The target is UPF0102 protein HMPREF3127_03140 from Bacteroidota, possibly a single domain of it. The binder is a nanobody of 121 residues, and both chains are numbered sequentially from their first residue.

Target sequence: MAKHLETGEWGEQMAMEYLVKIGYKIVLRNWRFKNLEVDLIVVDKDTLVFVEVKTRSGTDFGEPYEFVDRKKQRLLIRAAQAYILKTGYVGEVRFDVVAITKSPKTALNHIKDAFWDS

Starting binder sequence: DVQLQESGGGSVQAGGSLTLSCTASGLNFSSTMMGWYRQAPGKERELIATIYGDGDAVYKDSVQGRFIITRDNTGDNTKSTVTLQMNRLKPEDTAVYYCNTYDMRRGVQTWGQGTRVTVSS

In silico complex, binder last:
Amino acid sequence: MAKHLETGEWGEQMAMEYLVKIGYKIVLRNWRFKNLEVDLIVVDKDTLVFVEVKTRSGTDFGEPYEFVDRKKQRLLIRAAQAYILKTGYVGEVRFDVVAITKSPKTALNHIKDAFWDS
Amino acid sequence: DVQLQESGGGSVQAGGSLTLSCTASGLNFSSTMMGWYRQAPGKERELIATIYGDGDAVYKDSVQGRFIITRDNTGDNTKSTVTLQMNRLKPEDTAVYYCNTYDMRRGVQTWGQGTRVTVSS
């Protein structure tokens, strides 16, 4: 019998399964360093991808749930820089958003190359 | 494209100070990571200090508290001067020092030619 997952845990699991299905390789889940957090770090061919997972139960019909505000974008970019320094990665980096609605029907929207700090 | 020019290397006795400079052009430097690496004889090149676009800096433990990296962008962020102030130098700091910039979006690193620092005991 499958474990019951909180909505956020369920969303991250769904995102991971989707990304593996489309050929990405999972590097890390829930990477933390100081005040920096990244939901998923994956590889898409030769690109290191930092993924923000957004999950809603389907009872929230407000603003686009795919939106990542400027403050969060800056934190994710800083997290990528910290990860690169720690690991010595050299190559392209990309920021993706995977947005998932749980009910009434599971829906997933993968936004590739969602933002940069320009 | 990206051009880096280092200067400031030389010889100094242990306990002395040196200031390295790296002038950079050819990118928008407002969010570009820049850093100093060094390569001692017979060793691999190592990262010693990084400065982010917002001016925040990170140091390797062996230089923390002795080295200070700072950054001054000009030309509406199209030029950057990165400075490494090296204090209380030790013979183990003897190396060729390289300036580096890393464009994460393009996945491209650019290196300077290096400047030699020799610290005599």

How does the starting design sit? In the model, it lies against a target helix running through R78, Q81, I84 and L85, and reaches the neighboring strand at V93 and the loops around G91 and W116. From CDR1, binder M33 touches target Q81 and L85. Framework residue L47 and CDR2 residue T50 also rest on L85. Elsewhere in CDR2, Y52 covers R78, Q81 and L85, while the acidic D54 and D56 form salt bridges with the basic R78. In CDR3, the Y102 side chain contacts I84 and hydrogen-bonds to the backbone of G91. M104 fills a patch made by A80, Q81, I84, V93 and W116, and pairs backbone to backbone with V93. R105 lies against W116.

Nothing here was tested at the bench: the structures are computed, and so is every effect on binding. Each mutant below is compared with the incumbent, the best design so far.

### S31R + M33L

What happens when two CDR1 residues change together, with serine 31 becoming a long, charged arginine and methionine 33 becoming leucine?

Prediction: The mutant ranks better than the starting design and becomes the incumbent. R31 has only marginal contact, near target D117 and S118, and L33 keeps Q81 but gives up L85. The larger changes are elsewhere, because the binder shifts. T50 now hydrogen-bonds to Q81, as does the backbone of D56, and Y52 moves from R78 to I77. D54 loses its salt bridge with R78, while D56 keeps its own. The gain probably reflects the new polar contacts with Q81, but the pair cannot be split into separate contributions.

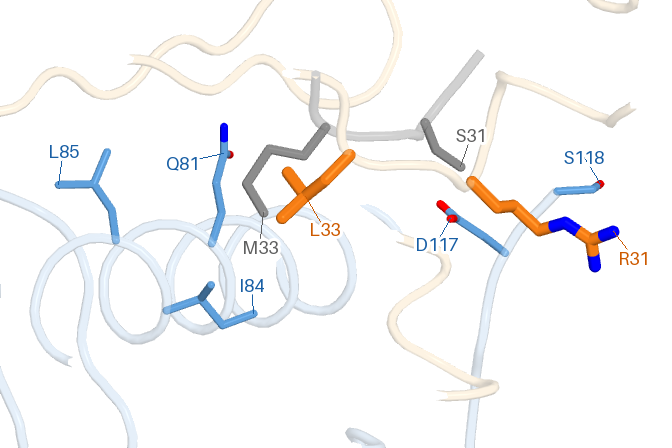
S31R + M33L, with the old side chains in gray, the new ones in orange and target residues Q81, I84, L85, D117 and S118 in blue. In every panel, a dashed line is a polar contact in that particular model; some don't hold up in repeat predictions, and the text doesn't count them.

### D56S + R105L

Can the incumbent trade two charged residues, D56 in CDR2 and R105 in CDR3, for a small polar serine and a nonpolar leucine?

Prediction: This mutant ranks far worse, and the incumbent stays. In the incumbent, D56 forms a salt bridge with target R78, and R105 forms one with target D113 while resting against W116. Neither serine nor leucine carries a charge, so both salt bridges must go, which likely accounts for much of the loss. The model gives no reliable placement for the new side chains, and the two substitutions are not separated here.

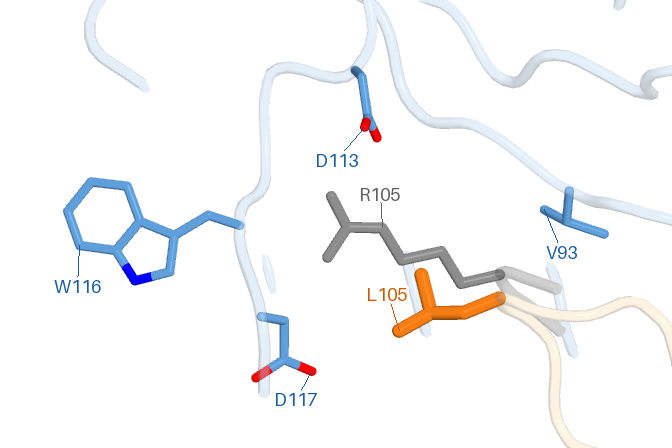
R105L, shown with target residues V93, D113, W116 and D117.

### D56N + Y102V

What if D56 becomes asparagine, similar in size but uncharged, while the aromatic Y102 in CDR3 becomes the much smaller valine?

Prediction: The calculation strongly disfavors the pair, so the incumbent is unchanged. Y102 normally covers target I84 and V90, and its side chain hydrogen-bonds to the backbone of G91. Valine has no polar group to make that bond and offers less surface. This may explain the result, but D56N also removes a charge facing R78, and the mutant's interface is not predicted with confidence.

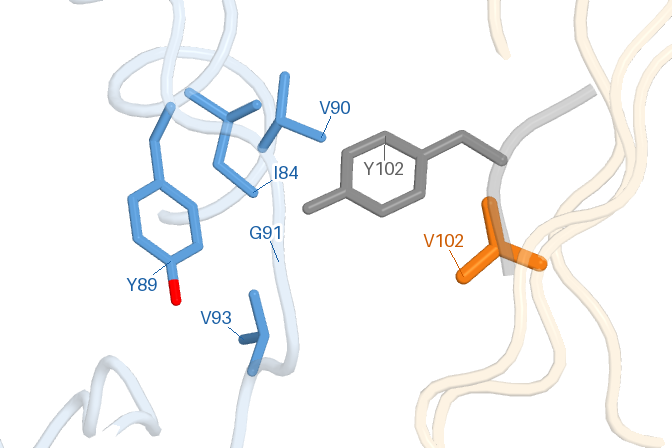
Y102V, shown with target residues I84, Y89, V90, G91 and V93.

### Y52F + M104L

Does the interface accept two conservative changes, with tyrosine 52 in CDR2 losing its hydroxyl and methionine 104 in CDR3 becoming leucine?

Prediction: The mutant ranks far worse and is not carried forward. Counted at the two sites alone, this looks surprising. F52 touches target R78, Q81, A82 and L85 where Y52 touched only I77, and L104 keeps I84, V93 and W116 while adding Q81. However, the binder shifts, and L47 loses L85, V58 loses Q81 and the D56 backbone loses its hydrogen bond to Q81. Those losses are a plausible cause, though the blame cannot be divided between the two substitutions.

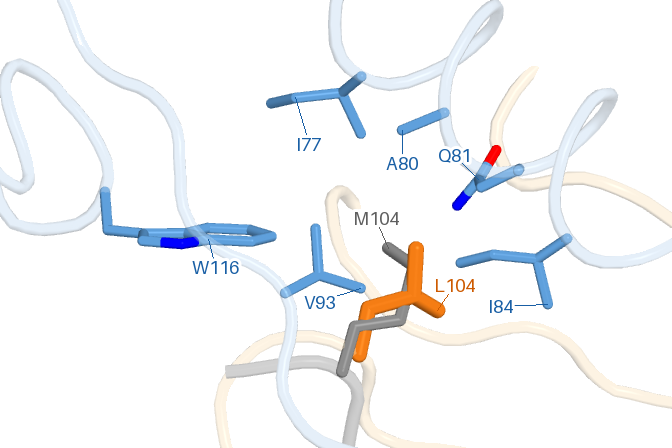
M104L, shown with target residues I77, A80, Q81, I84, V93 and W116.

### R105F

How does the incumbent respond when R105 in CDR3 alone becomes phenylalanine, exchanging a positive charge for an aromatic ring?

Prediction: It is expected to hurt badly, and the incumbent holds its place. R105 loses both its salt bridge with target D113 and its contact with W116, and F105 turns to target F95 instead. M104 also leaves W116 for F95, and Q109 loses V90. An uncharged ring cannot replace the attraction between arginine and the acidic D113, which is the likeliest reason for the drop.

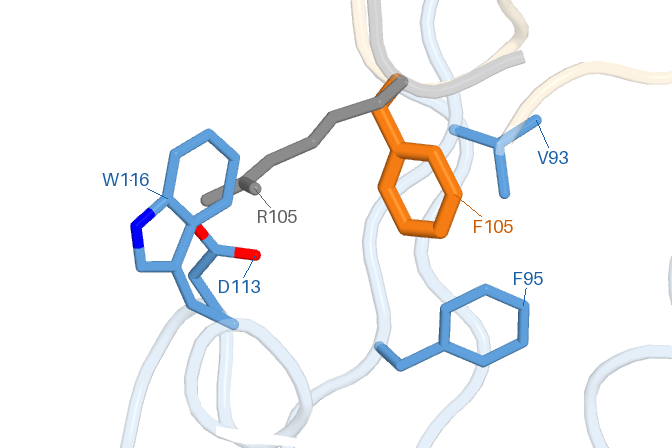
R105F, shown with target residues V93, F95, D113 and W116.

### Q109T

Is glutamine 109, near the end of CDR3, replaceable by the shorter threonine?

Prediction: The calculation says no by a wide margin, and the incumbent remains. Q109 rests on target V90, and no dependable position is found for T109. Threonine's shorter side chain may fail to cover V90, but one modest contact hardly explains so large a fall.

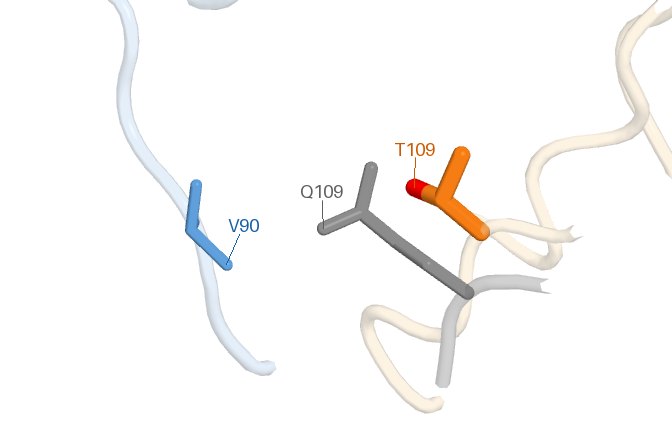
Q109T, shown with target residue V90.

### Y102R + M104L

Could a long, charged arginine stand in for the tyrosine at 102, with leucine at 104?

Prediction: Together these substitutions rank far worse, so the incumbent is kept. R102 does hydrogen-bond to the backbone of target Y89 and G91, yet it no longer covers I84 and V90. L104 keeps only a weak touch on V93, losing I84, W116 and the backbone pairing. R31 gains W116, but D56 loses its packing against R78, and R105 loses its salt bridge with D113. The likely lesson is that hydrogen bonds alone do not make up for lost nonpolar contact, although the two changes are not tested apart.

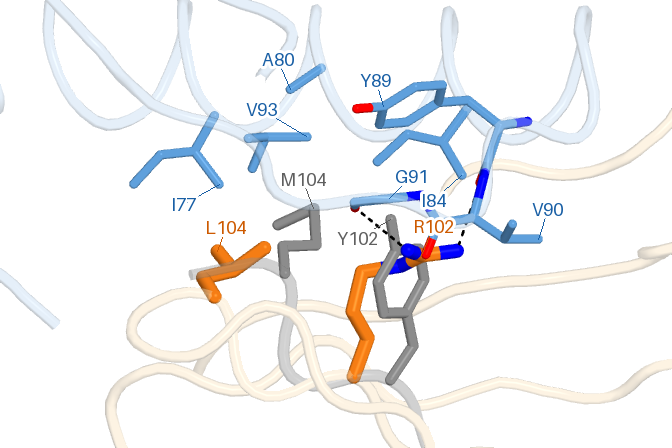
Y102R + M104L, shown with target residues I77, A80, I84, Y89, V90, G91 and V93.

### R105P

What does proline, rigid and uncharged, do at position 105 of CDR3?

Prediction: It ranks far worse, leaving the incumbent in place. The arginine's salt bridge with target D113 cannot be made by proline, and its contact with W116 is no longer reliably modelled. Loss of charge is probably part of the cost, as for phenylalanine at this site, and proline's rigidity may add to it.

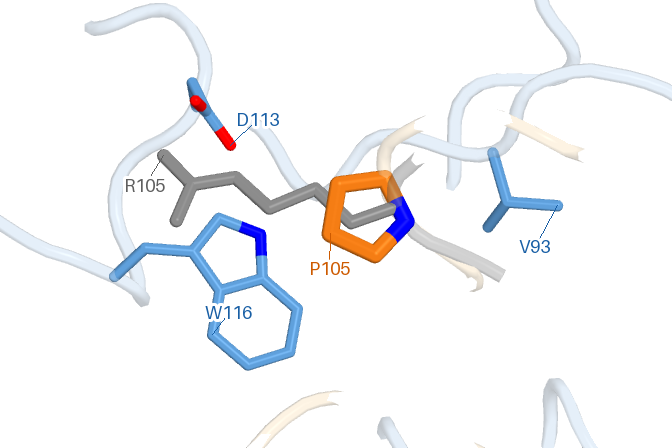
R105P, shown with target residues V93, D113 and W116.

### Y102L + G107F

If Y102 becomes leucine and glycine 107, also in CDR3, becomes the bulky phenylalanine, does the added nonpolar surface pay off?

Prediction: The pair is strongly disfavored, and the incumbent stands. Leucine cannot reproduce the tyrosine side chain's hydrogen bond to the backbone of target G91. G107 makes only slight contact with V90, G91 and E92, and a large ring there may simply be too big. Neither new side chain is placed with confidence, so their shares of the loss remain unknown.

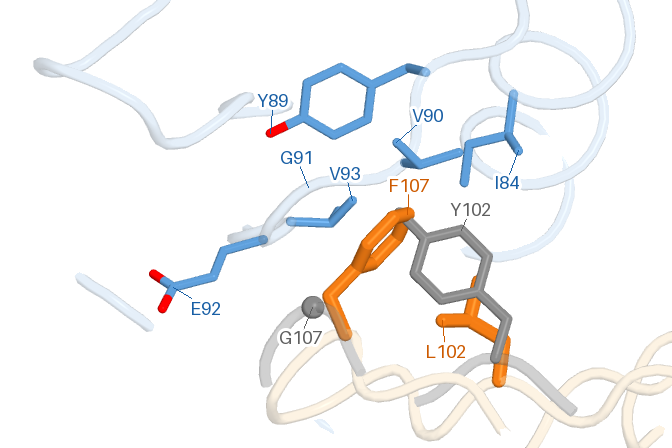
Y102L + G107F laid onto the earlier design's pose, with target residues I84, Y89, V90, G91, E92 and V93.

### Y102F

How much depends on the hydroxyl of Y102, the only thing this substitution removes?

Prediction: A great deal, it seems: the mutant ranks far worse and the incumbent is retained. F102 still touches target I84, but V90 and the hydrogen bond to the G91 backbone are gone. The binder also shifts. D56 loses its packing on R78 and its backbone hydrogen bond to Q81, and V58 leaves Q81, while L33 gains I77 and Y52 gains R74. Since phenylalanine keeps the ring, the missing hydroxyl is the natural suspect.

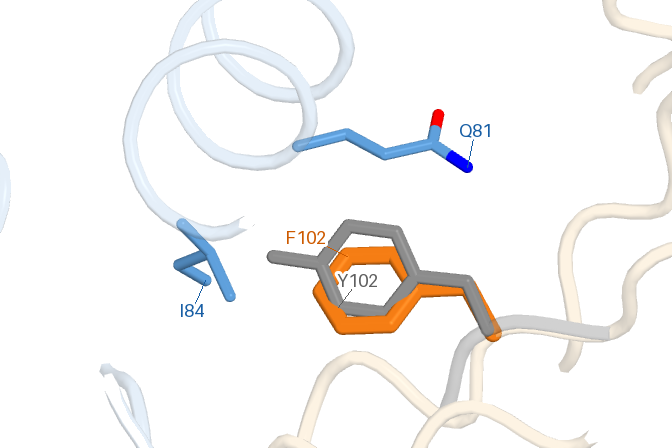
Y102F, with the old binder laid onto the new pose and target residues Q81 and I84 shown.

### V58R + Q109I

What follows when valine 58 in CDR2 becomes arginine and Q109 in CDR3 becomes the nonpolar isoleucine?

Prediction: This combination is expected to hurt severely, and the incumbent does not change. V58 had been resting on target Q81, A82 and L85, whereas R58 ends up near R74, another positive charge. I109 swaps V90 for I84 and L85. As the binder shifts, L33 and T50 lose Q81 and L47 loses L85, despite new contacts from Y52 and D56 to R74 and from Y102 to Q81. Repulsion between like charges is a reasonable partial explanation, but Q109I may contribute too.

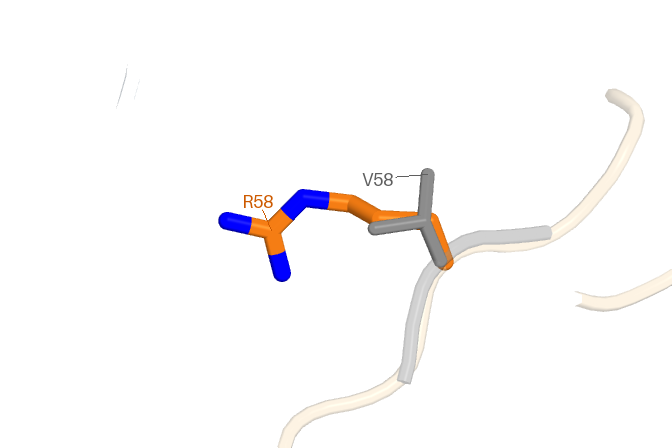
V58R, with the old binder laid onto the new pose and no target residue close enough to be drawn.

### G107R

Can G107, which has no side chain, be given a long arginine on its own?

Prediction: The mutant ranks far worse, so the incumbent carries on. Glycine has only a light touch on target V90, G91 and E92, so little contact is there to be lost. An arginine might have been drawn to the acidic E92, but the model finds no trustworthy arrangement. The side chain's bulk is a possible cause, not one the contacts establish.

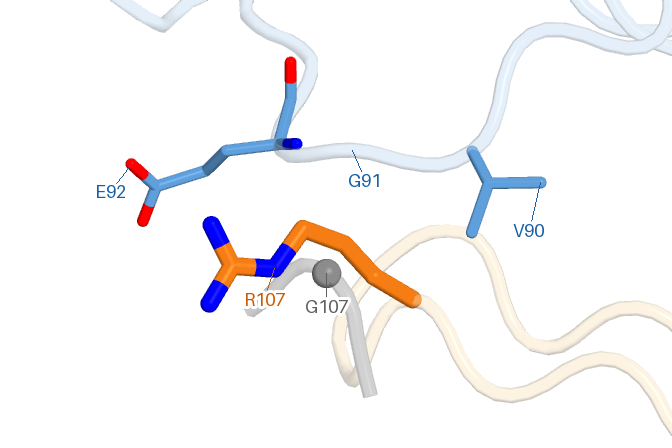
G107R, shown with target residues V90, G91 and E92.

### R31F + Y102W

Do two large aromatic residues, phenylalanine at 31 in CDR1 and tryptophan at 102 in CDR3, suit this surface?

Prediction: The calculation disfavors them heavily, and the incumbent is unaltered. F31 does gain target W116, but W102 holds only I84, losing V90 and the hydrogen bond to the G91 backbone. With the accompanying shift, Y52 loses I77, V58 loses Q81 and the D56 backbone loses its bond to Q81. Tryptophan's larger size may suit the site at 102 poorly, though R31F could share the blame.

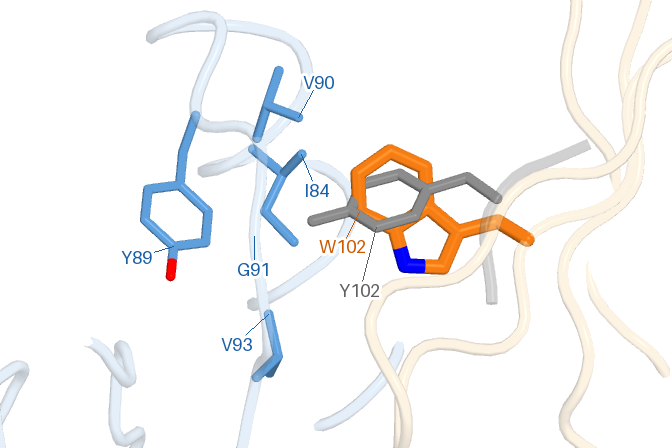
Y102W, shown with target residues I84, Y89, V90, G91 and V93.

### D56N + M104L

How does the incumbent fare with an uncharged asparagine at 56 and leucine at 104?

Prediction: Hardly any different. The mutant ranks level with the incumbent, which is therefore kept. N56 gives up the salt bridge with target R78 but hydrogen-bonds to R78 and Q81, and its backbone bond to Q81 remains. L104 retains V93, W116 and the backbone pairing while losing I84, and Q109 loses V90. Asparagine's polar side chain probably makes up for some of the lost charge. The even result might also hide opposing effects.

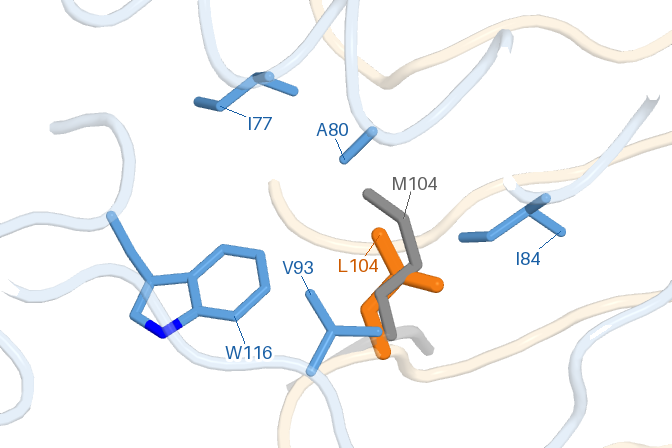
M104L, shown with target residues I77, A80, I84, V93 and W116.

### Y52L

What if Y52 in CDR2 becomes leucine, smaller and fully nonpolar?

Prediction: This substitution is favored by the calculation, and the mutant becomes the new incumbent. Y52 touched only target I77, whereas L52 touches I77, R78 and Q81. A compact nonpolar side chain seems to fit here, meeting I77 and the carbon-rich parts of its neighbors.

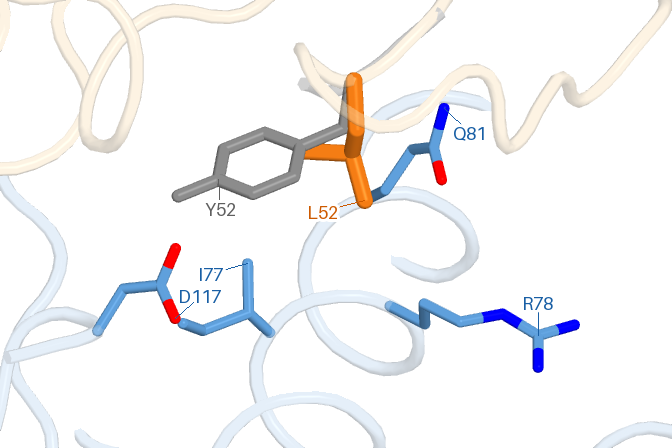
Y52L, shown with target residues I77, R78, Q81 and D117.

### R31S + Y102F

With L52 in place, what comes of returning position 31 to serine and removing the hydroxyl at 102?

Prediction: The mutant ranks worse, though not drastically so, and the incumbent stays. Both R31 and S31 are modelled against target W116. F102 keeps I84 and V90 but lacks the hydrogen bond to the G91 backbone. That missing bond is the clearest difference and a likely cause, although the loss of arginine's charge at 31 cannot be excluded.

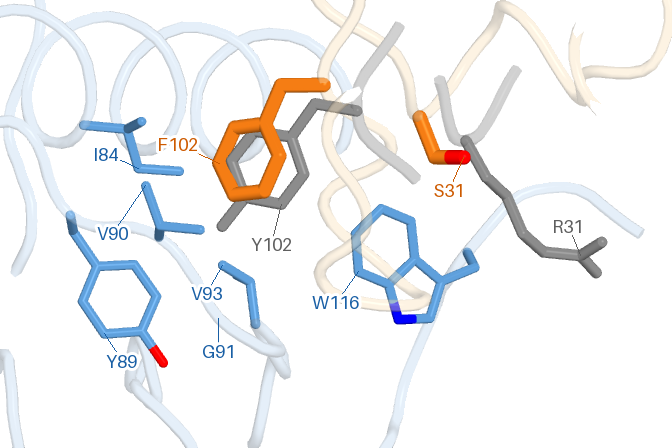
R31S + Y102F, shown with target residues I84, Y89, V90, G91, V93 and W116.

### G107R, now beside L52

Does arginine at 107 behave differently in the updated incumbent?

Prediction: No, it again ranks far worse, and the incumbent is unchanged. As before, glycine's faint contacts with target V90, G91 and E92 give way to a side chain that is not confidently placed. Bulk remains a possible reason, still unproven.

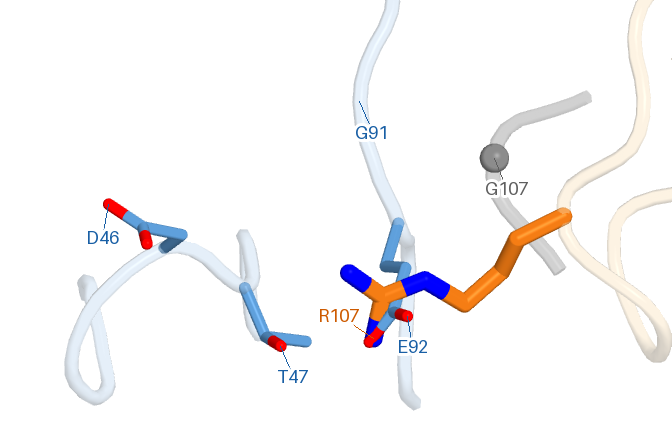
G107R laid onto the earlier design's pose, with target residues D46, T47, G91 and E92.

### R106H

Does it matter whether position 106 in CDR3 holds arginine or histidine?

Prediction: Very little. The two rank about the same, and the incumbent is retained. Either residue only grazes target E92, so there is probably not much here to win or lose.

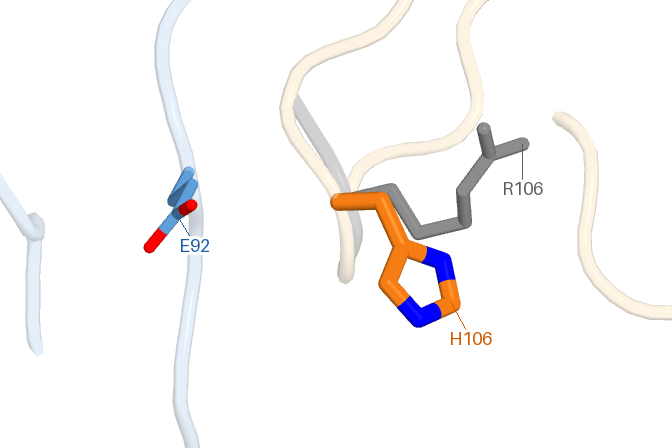
R106H, shown with target residue E92.

### M104L

And what does leucine at 104 do by itself, beside L52?

Prediction: On its own it is expected to hurt a lot, and the incumbent survives. L104 keeps target V93 and the backbone pairing but loses I84 and W116, and Q109 loses V90. Less nonpolar contact is a sensible explanation, yet an incomplete one: D56N + M104L had several of the same losses and ranked level, in a design that still carried Y52.

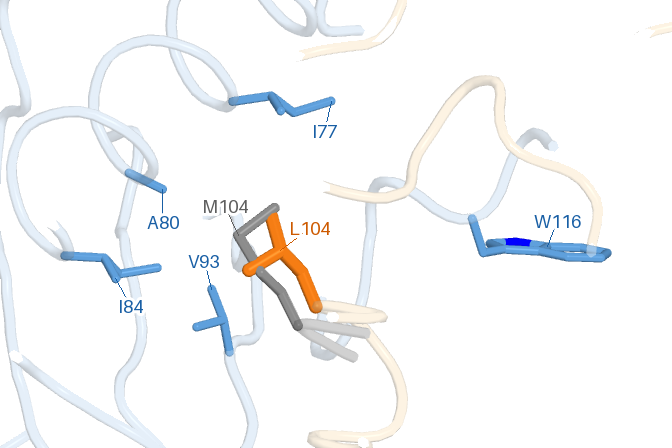
M104L, shown with target residues I77, A80, I84, V93 and W116.

### The final design

Which design comes out on top? It is the starting nanobody with S31R + M33L + Y52L, predicted to rank far better than the start, with moderate confidence in its interface.

Final binder sequence: DVQLQESGGGSVQAGGSLTLSCTASGLNFSRTLMGWYRQAPGKERELIATILGDGDAVYKDSVQGRFIITRDNTGDNTKSTVTLQMNRLKPEDTAVYYCNTYDMRRGVQTWGQGTRVTVSS

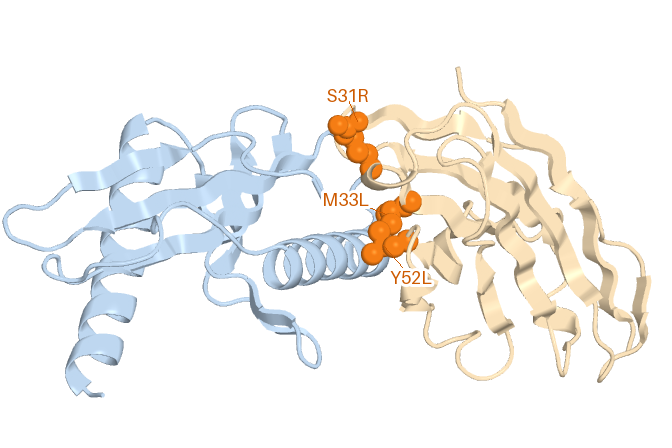
The whole final complex, with the target in pale blue, the binder in pale orange and the side chains that differ from the start as orange spheres.

### What this target wants from a binder

Which positions carry the interface? The predictions point most firmly to CDR3. Position 102 favors tyrosine, whose ring covers target I84 and V90 while its hydroxyl side chain bonds to the G91 backbone. Every replacement ranks lower, including phenylalanine alone. Position 105 favors arginine, which can pair with D113 and rest on W116; phenylalanine and proline each fail there singly. Q109 appears worth keeping beside V90, and G107 should stay small, since arginine fails there twice. Position 106 seems tolerant, at least of histidine.

What belongs at 104? Methionine is the safer choice against I84, V93 and W116, but the evidence is mixed, because leucine ranks far worse alone and level when paired with D56N.

What suits the helix? In CDR2, position 52 favors leucine over tyrosine against I77, R78 and Q81. Position 56 favors a polar side chain that can engage R78: aspartate does so with its charge, and asparagine is tolerated in one pairing. At 58, a nonpolar valine looks preferable to a positive charge near R74, though that test also changed Q109. In CDR1, R31 and L33 are favored as a pair, with their separate worth unknown.

What should be avoided? The predictions warn against losing the charge at 105 or the hydroxyl at 102, against bulk at 107, and against judging a mutant by its new contacts alone, since a shift of the binder can cost more elsewhere.